The target is the disease resistance R13L4/SHOC-2-like LRR domain-containing protein from Poaceae.

Target sequence: MPLDQLPESRHFPQGLRELRLFADAIQQDPMPILEKLPCLVVLWLQGYNGRTMVCSAQGFPRLQELRLSFLSVEEWRMEVEAMPRLSRLMIFDFFNMKKLPEGLLHLPSLKELELVRMYYLDSEDDITWKKLEGKGCKVGH

Starting nanobody, numbered sequentially along the chain: QVQLQESGGGLVQPGGSLRLSCAASGSISNVNGLGWYRQPPGKQREWVATILTQGGTFYADSVKGRFAISRDNAKNTVYLQMNDLKPEDTAVYYCNASFGPFESWGQGTQVTVSS

In silico complex, binder last:
Amino acid sequence: MPLDQLPESRHFPQGLRELRLFADAIQQDPMPILEKLPCLVVLWLQGYNGRTMVCSAQGFPRLQELRLSFLSVEEWRMEVEAMPRLSRLMIFDFFNMKKLPEGLLHLPSLKELELVRMYYLDSEDDITWKKLEGKGCKVGH
Amino acid sequence: QVQLQESGGGLVQPGGSLRLSCAASGSISNVNGLGWYRQPPGKQREWVATILTQGGTFYADSVKGRFAISRDNAKNTVYLQMNDLKPEDTAVYYCNASFGPFESWGQGTQVTVSS
Repeated sequence: MPLDQLPESRHFPQGLRELRLFADAIQQDPMPILEKLPCLVVLWLQGYNGRTMVCSAQGFPRLQELRLSFLSVEEWRMEVEAMPRLSRLMIFDFFNMKKLPEGLLHLPSLKELELVRMYYLDSEDDITWKKLEGKGCKVGH
Repeated sequence: QVQLQESGGGLVQPGGSLRLSCAASGSISNVNGLGWYRQPPGKQREWVATILTQGGTFYADSVKGRFAISRDNAKNTVYLQMNDLKPEDTAVYYCNASFGPFESWGQGTQVTVSS
């Protein structure tokens, strides 16, 4: 499916626990739709070509593992209390992000962050990365 | 498991064009992205462009509008069309195949932009 748009959240199976969405560089932020899925535990999202991505308070209520790859995201806004159960975040091939979003520090359950091929990020000098390590989050690359 | 072979490098004058090719073979069914990187003299390797298996393309700001990445799925070959070349484009160009944490590199092909 060439995916410029996703269906509304109610059109997904409401019991869906795992979703792998490999888009071909969609322009619409998928997170406002996907974050409403009440049972989603694992999400792998690939191919979003927008520069901004937003996760709302109470979004992704059961999400534990998030993998993001081949994204053009430069600004990832996370409201306080987004992704309350997210424990593992894996980020591969981000083309435009220069700094890790400070919102990662507000994720209460985050224990592991893996970063690979962050083309403009110096992950070892990033302030948010250092603060995550200081809080006991395992940060690898 | 994935083998990559670049070709098409050479010497070109400023304002000229070159087309690089990268033939991929081996265990390519797991590859999600194919791309080009370059290493200018005395500098670190830098990303140039990526094409996804399904055709989505991404470009470094320094080459947007001048370079075009494409692929021929029947030949498992990725191309980099380089137009309006500048001396700062001088580098060894490397093909890269990636899937999550895994990646493979070609041996590189030299591009020199000089009068």

All structures and effects on binding described here were predicted by computation, not measured.

## Design 1: N32G/L52E

With N32G/L52E in place, predicted binding stayed about level with the starting design. Asn32 in the binder's CDR1 and Leu52 in its CDR2 had both rested against target Phe70. Gly32 all but lost that contact, while Glu52 kept it and hydrogen-bonded to target Gln46. Glu52 also brought a negative charge near target Asp24, so gains and losses may have cancelled. Neither mutation was kept.

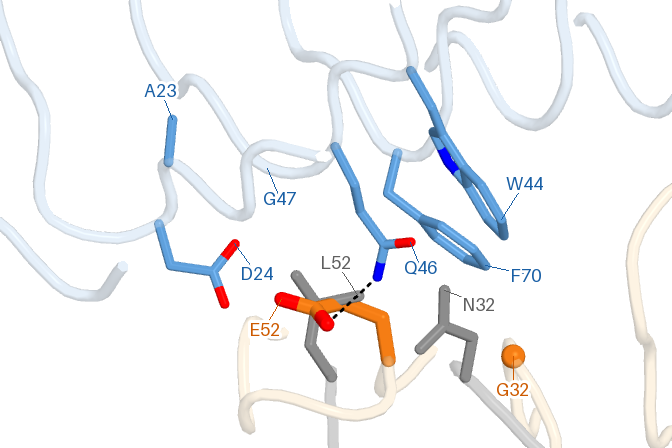
N32G/L52E near target Asp24, Gln46 and Phe70, with old side chains gray, new ones orange and target residues blue. Here and below, any dashes link polar atoms that lie close in one sampled model; the description keeps to bonds found in a majority of the models.

## Design 2: N32S/F99Y

The binder bearing N32S/F99Y was predicted to perform much like the best design so far, and was set aside. Ser32 preserved the contact with target Phe70, and neither Phe nor Tyr at CDR3 position 99 engaged the target consistently. These conservative changes left the interface essentially as it was.

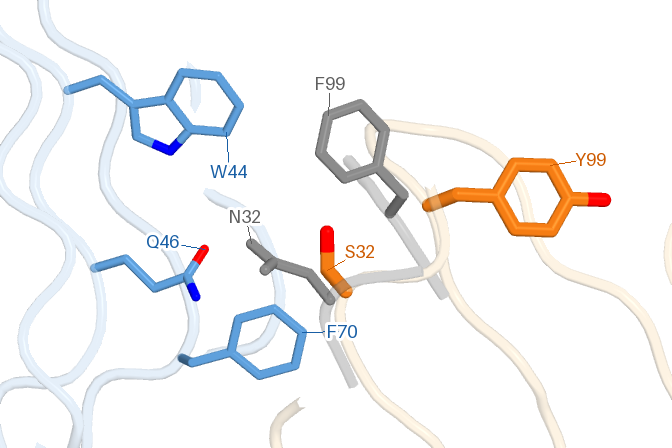
N32S/F99Y with target Trp44, Gln46 and Phe70.

## Design 3: G33N

G33N appeared to impair predicted binding and was dropped. Gly33 in CDR1 had only grazed target Phe70. Asn33 pressed against the ring, but the binder's Asn32 lost its own contact there, suggesting that the added side chain displaced its neighbor.

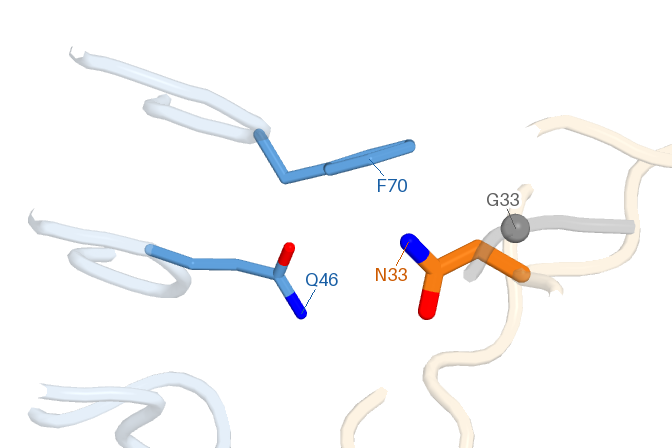
G33N with target Gln46 and Phe70.

## Design 4: F58G

Modelling F58G suggested far poorer binding, and it was discarded. Phe58 in CDR2 had lain against target Phe95, and with glycine there the binder could no longer be placed reliably. The large nonpolar side chain probably served as an anchor.

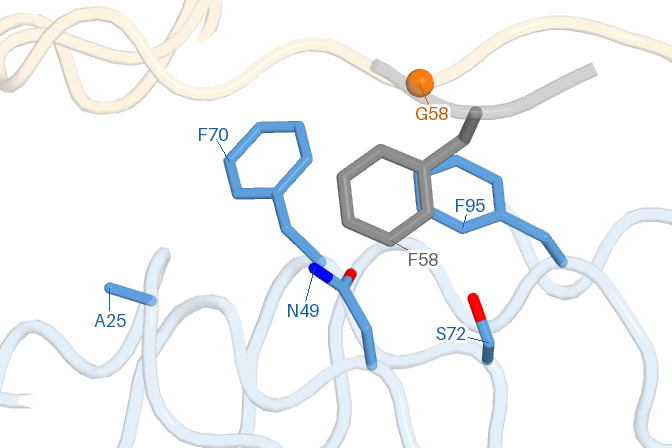
F58G with target Asn49, Phe70 and Phe95.

## Design 5: N32E

With N32E in place, predicted binding rose. The binder's Glu32 retained the contact with target Phe70 and added a salt bridge to target Arg67. Glutamate offers a reach and a negative charge that Asn, Ser and Gly lack, which likely explained the gain. This became the best design so far.

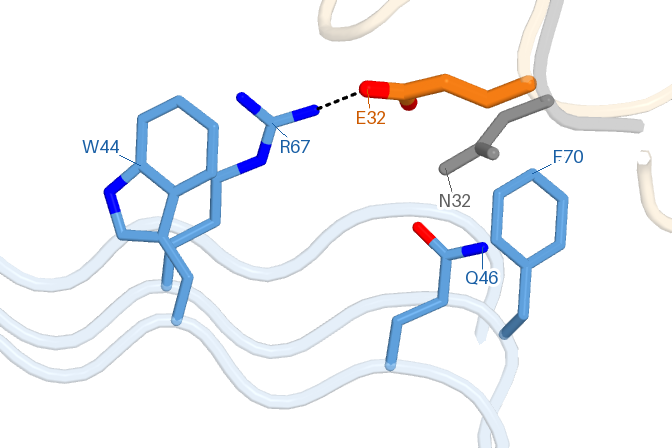
N32E with target Gln46, Arg67 and Phe70.

## Design 6: L52F/Q54K

The binder bearing L52F/Q54K outperformed the best design so far in the prediction, and both mutations were carried forward. Where Leu52 had met only target Phe70, the broader Phe52 also covered target Phe22 and Gln46. Gln54 had brushed target Asp24, whereas Lys54 lay against target Phe22, albeit near the like charge of target Arg20. Wider packing by CDR2 may have outweighed that repulsion and the loss of the binder's Tyr37 hydrogen bond to target Tyr119.

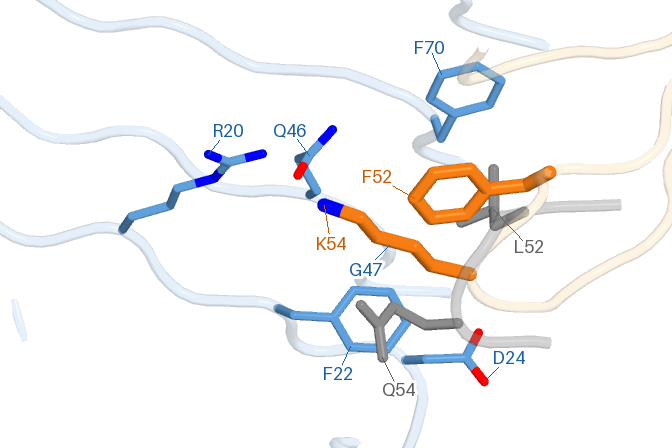
L52F/Q54K with target Arg20, Phe22, Asp24, Gln46 and Phe70.

## Design 7: Y59F/E103H

Y59F/E103H appeared to weaken modelled binding and was not retained. The binder's Tyr59 had scarcely reached target Tyr120, and Phe59 made no lasting contact. In CDR3, Glu103 had formed a salt bridge with target Arg117, which the largely uncharged His103 could not replace. That loss was the likelier cause, although the mutations were not tested separately.

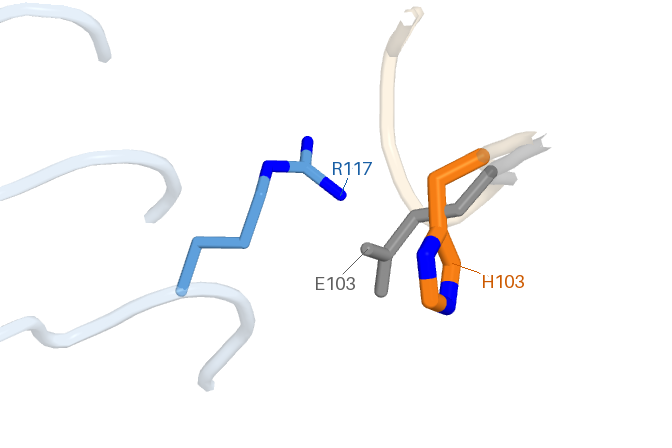
E103H with target Arg117.

## Design 8: F58M/P101Y

Modelling F58M/P101Y suggested better binding, making this the best design so far. The binder's flexible Met58 kept the contact with target Phe95 and also settled against target Ala25, Gly47, Tyr48 and Asn49. In CDR3, Pro101 had touched only target Phe92, but Tyr101 extended to target Glu114 and Val116. The hydrogen bond from binder Tyr37 to target Tyr119 also returned. Both new side chains covered more surface, so either or both could have contributed.

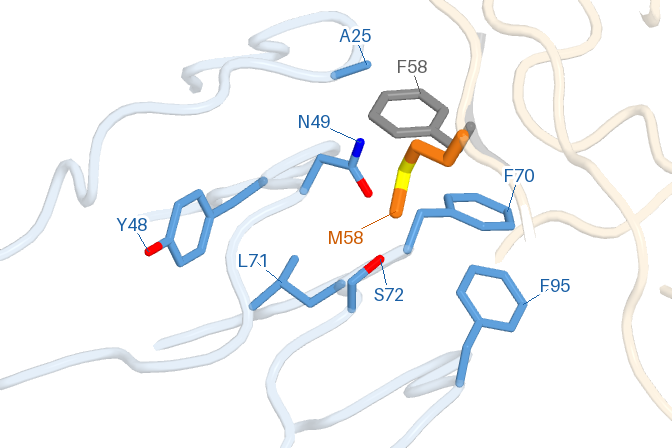
F58M with target Ala25, Tyr48, Asn49 and Phe95, the old binder laid onto the new pose.

## Design 9: G100E/E103H

With G100E/E103H in place, predicted binding fell, and the pair was dropped. The binder's Glu100 kept the backbone hydrogen bond that Gly100 had made to target Arg117, and added a salt bridge to target Arg67 and contact with target Phe92. His103, however, offered Arg117 a hydrogen bond in place of a salt bridge. As in design 7, losing that charge pair may have been costly, though replacing a flexible glycine could also have strained the loop.

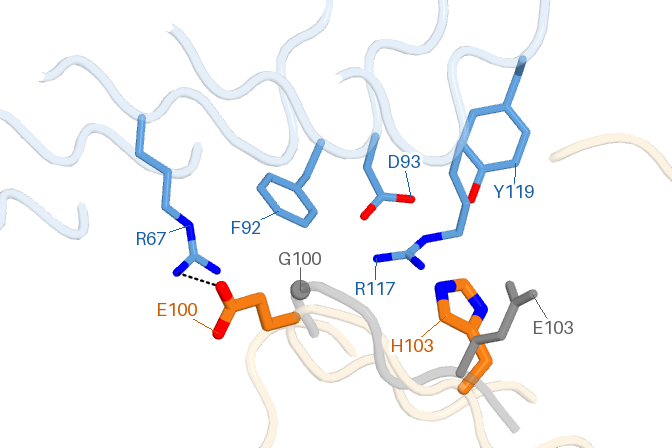
G100E/E103H with target Arg67, Phe92 and Arg117.

## Design 10: F52H/M58Y

The binder bearing F52H/M58Y was predicted to underperform the best design so far and was set aside. By this stage, the binder's Phe52 spanned target Asp24, Ala25, Gly47 and Phe70. His52 kept only Phe70 of these, while hydrogen-bonding to target Gln46. Tyr58 met target Phe70 and Phe95 but left the loop that Met58 had fitted, and the pose shifted. The more polar rings seemed to match this surface less well.

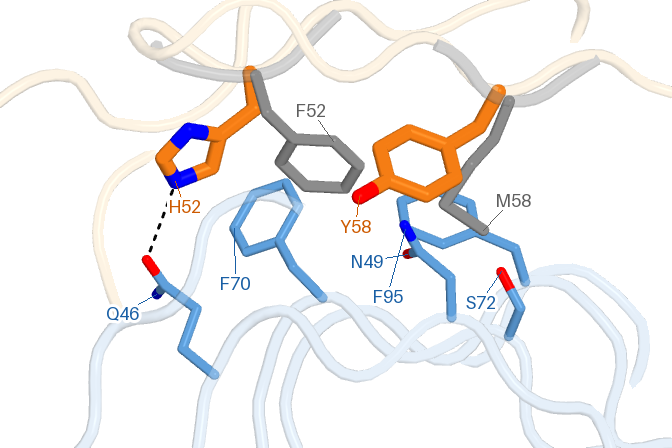
F52H/M58Y with target Gln46, Asn49, Phe70 and Phe95, the old binder laid onto the new pose.

## Design 11: Y101L

Y101L appeared to reduce predicted binding, so Tyr101 stayed. The binder's Leu101 still touched target Phe92 and Val116 but fell short of target Glu114, and the salt bridge from binder Glu103 to target Arg117 disappeared. The longer aromatic side chain may both cover this patch and hold CDR3 in position.

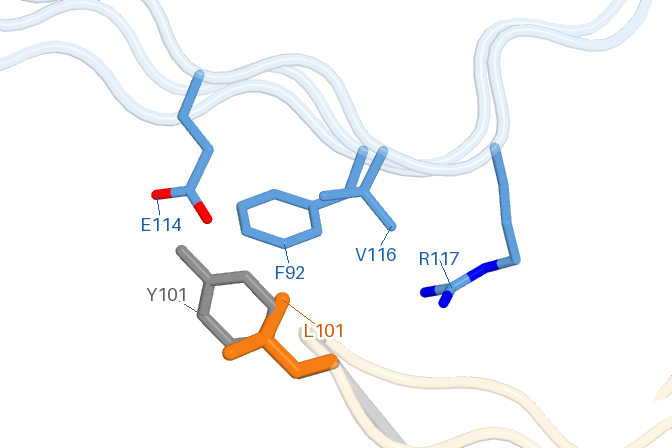
Y101L with target Phe92, Glu114, Val116 and Arg117.

## Design 12: E32M/M58Q

Modelling E32M/M58Q suggested much poorer binding, and neither mutation was kept. The binder's Glu32, now hydrogen-bonded to target Gln46 rather than paired with Arg67, gave way to a methionine with no stable contact. Gln58 hydrogen-bonded to target Asn49 and the backbone of target Phe70 but lacked the broad packing of Met58. Each site had probably received the wrong polarity for its surroundings.

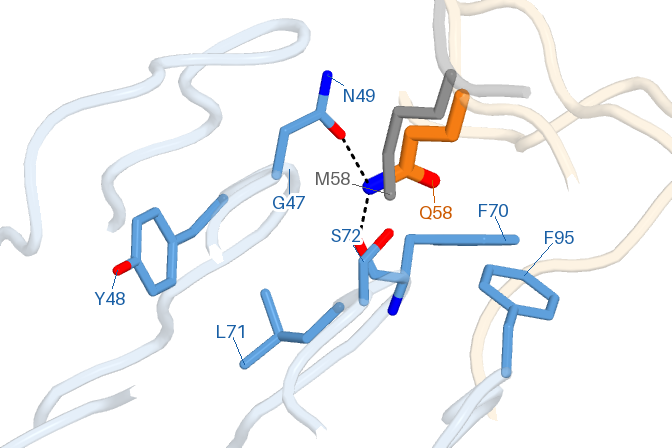
M58Q with target Gly47, Tyr48, Asn49, Phe70 and Phe95.

## Design 13: G33A

With G33A in place, predicted binding dropped, so Gly33 was retained. The new methyl group met target Phe70, which glycine had only skimmed, but the binder's Phe99 lost contact with target Trp44. Even a small side chain here seemed to disturb nearby packing.

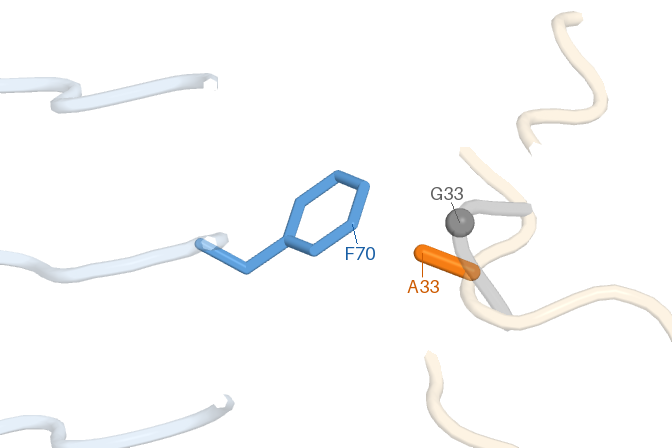
G33A with target Phe70.

## Design 14: F52L/K54T

The binder bearing F52L/K54T was predicted to perform about like the best design so far, which stayed unchanged. The binder's Leu52 gave up the wider coverage of Phe52 and touched only target Phe70. Lys54 had lain against target Met1 and Asp24, with a backbone hydrogen bond to the latter. Thr54 met target Phe22 and hydrogen-bonded to Asp24 and the backbone of target Ala23, perhaps compensating for the missing ring.

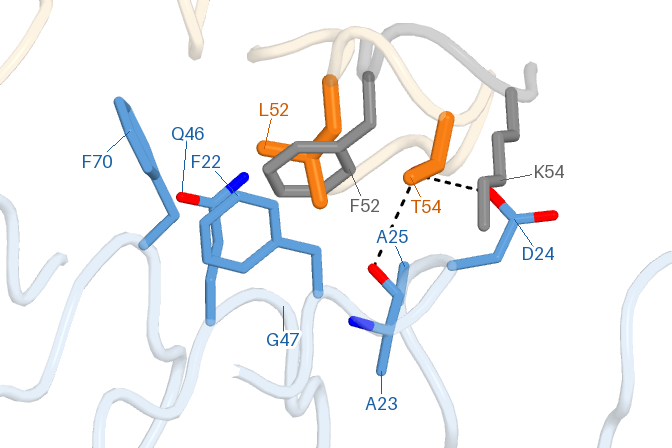
F52L/K54T with target Phe22, Ala23, Asp24 and Phe70.

## Design 15: K54S/M58F

K54S/M58F appeared to impair predicted binding severely and was discarded. The binder's Ser54 hydrogen-bonded to target Asp24 but lost the packing that lysine had provided. Phe58 reached target Asp24 and still met Gly47, Tyr48 and Asn49, but missed target Ala25 and Phe95. Since earlier designs had tolerated Phe58, these contacts did not fully explain so large a decline.

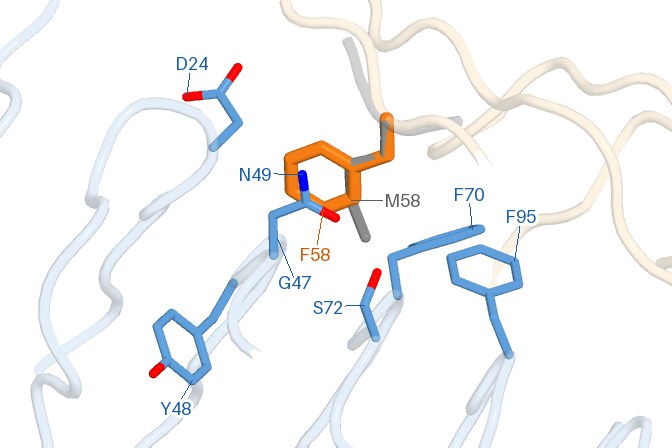
K54S/M58F, showing M58F with target Asp24, Tyr48, Asn49 and Phe95.

## Design 16: G33F

Modelling G33F suggested poorer binding, and it was not kept. Unlike glycine, the binder's Phe33 lay against both target Gln46 and Phe70, but binder Glu32 lost its packing with Gln46. Asn, Ala and Phe had each added contact here while costing one elsewhere, implying that this position has little room or needs the backbone freedom of glycine.

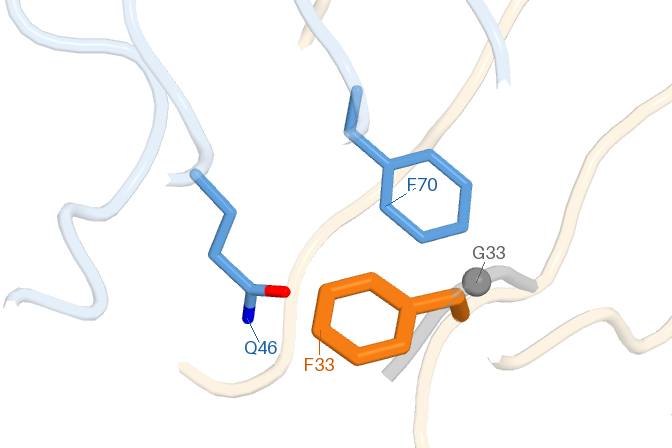
G33F with target Gln46 and Phe70.

## What the target wants from a binder

The best design overall was design 8, which carried N32E/L52F/Q54K/F58M/P101Y and was predicted to bind far better than the starting nanobody.

Final sequence: QVQLQESGGGLVQPGGSLRLSCAASGSISNVEGLGWYRQPPGKQREWVATIFTKGGTMYADSVKGRFAISRDNAKNTVYLQMNDLKPEDTAVYYCNASFGYFESWGQGTQVTVSS

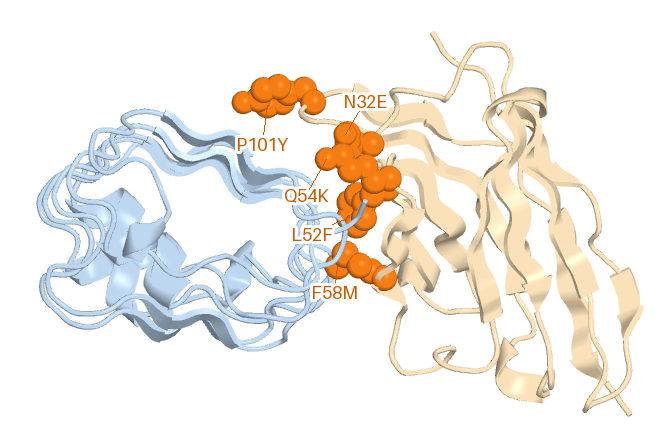
The final complex, with the target pale blue, the binder pale orange and side chains that differ from the start as orange spheres.

The predictions favored broad packing by the binder's CDR2: a flexible, nonpolar Met58 between target Phe95 and the Gly47 to Asn49 loop, and a hydrophobic residue at 52 against target Phe70. Phe52 with Lys54 and Leu52 with Thr54 served about equally. In the final model, the backbone of binder residues 54 to 56 hydrogen-bonded to target Asp24, while framework Tyr37, Trp47 and Asp61 engaged target Tyr119, Phe95 and Arg51, respectively.

In CDR3, the predictions favored an aromatic Tyr101 across target Phe92, Glu114 and Val116, with an acidic Glu103 paired to target Arg117. In CDR1, they favored Glu32 within reach of target Gln46 or Arg67, followed by Gly33.

They argued against adding a side chain at binder position 33, removing the one at 58 or shortening Tyr101 to leucine. Designs with a polar residue at 58 or histidine at 103 also fared worse, though always alongside another mutation. An extra contact was no guarantee of a predicted gain, particularly when an established one was lost.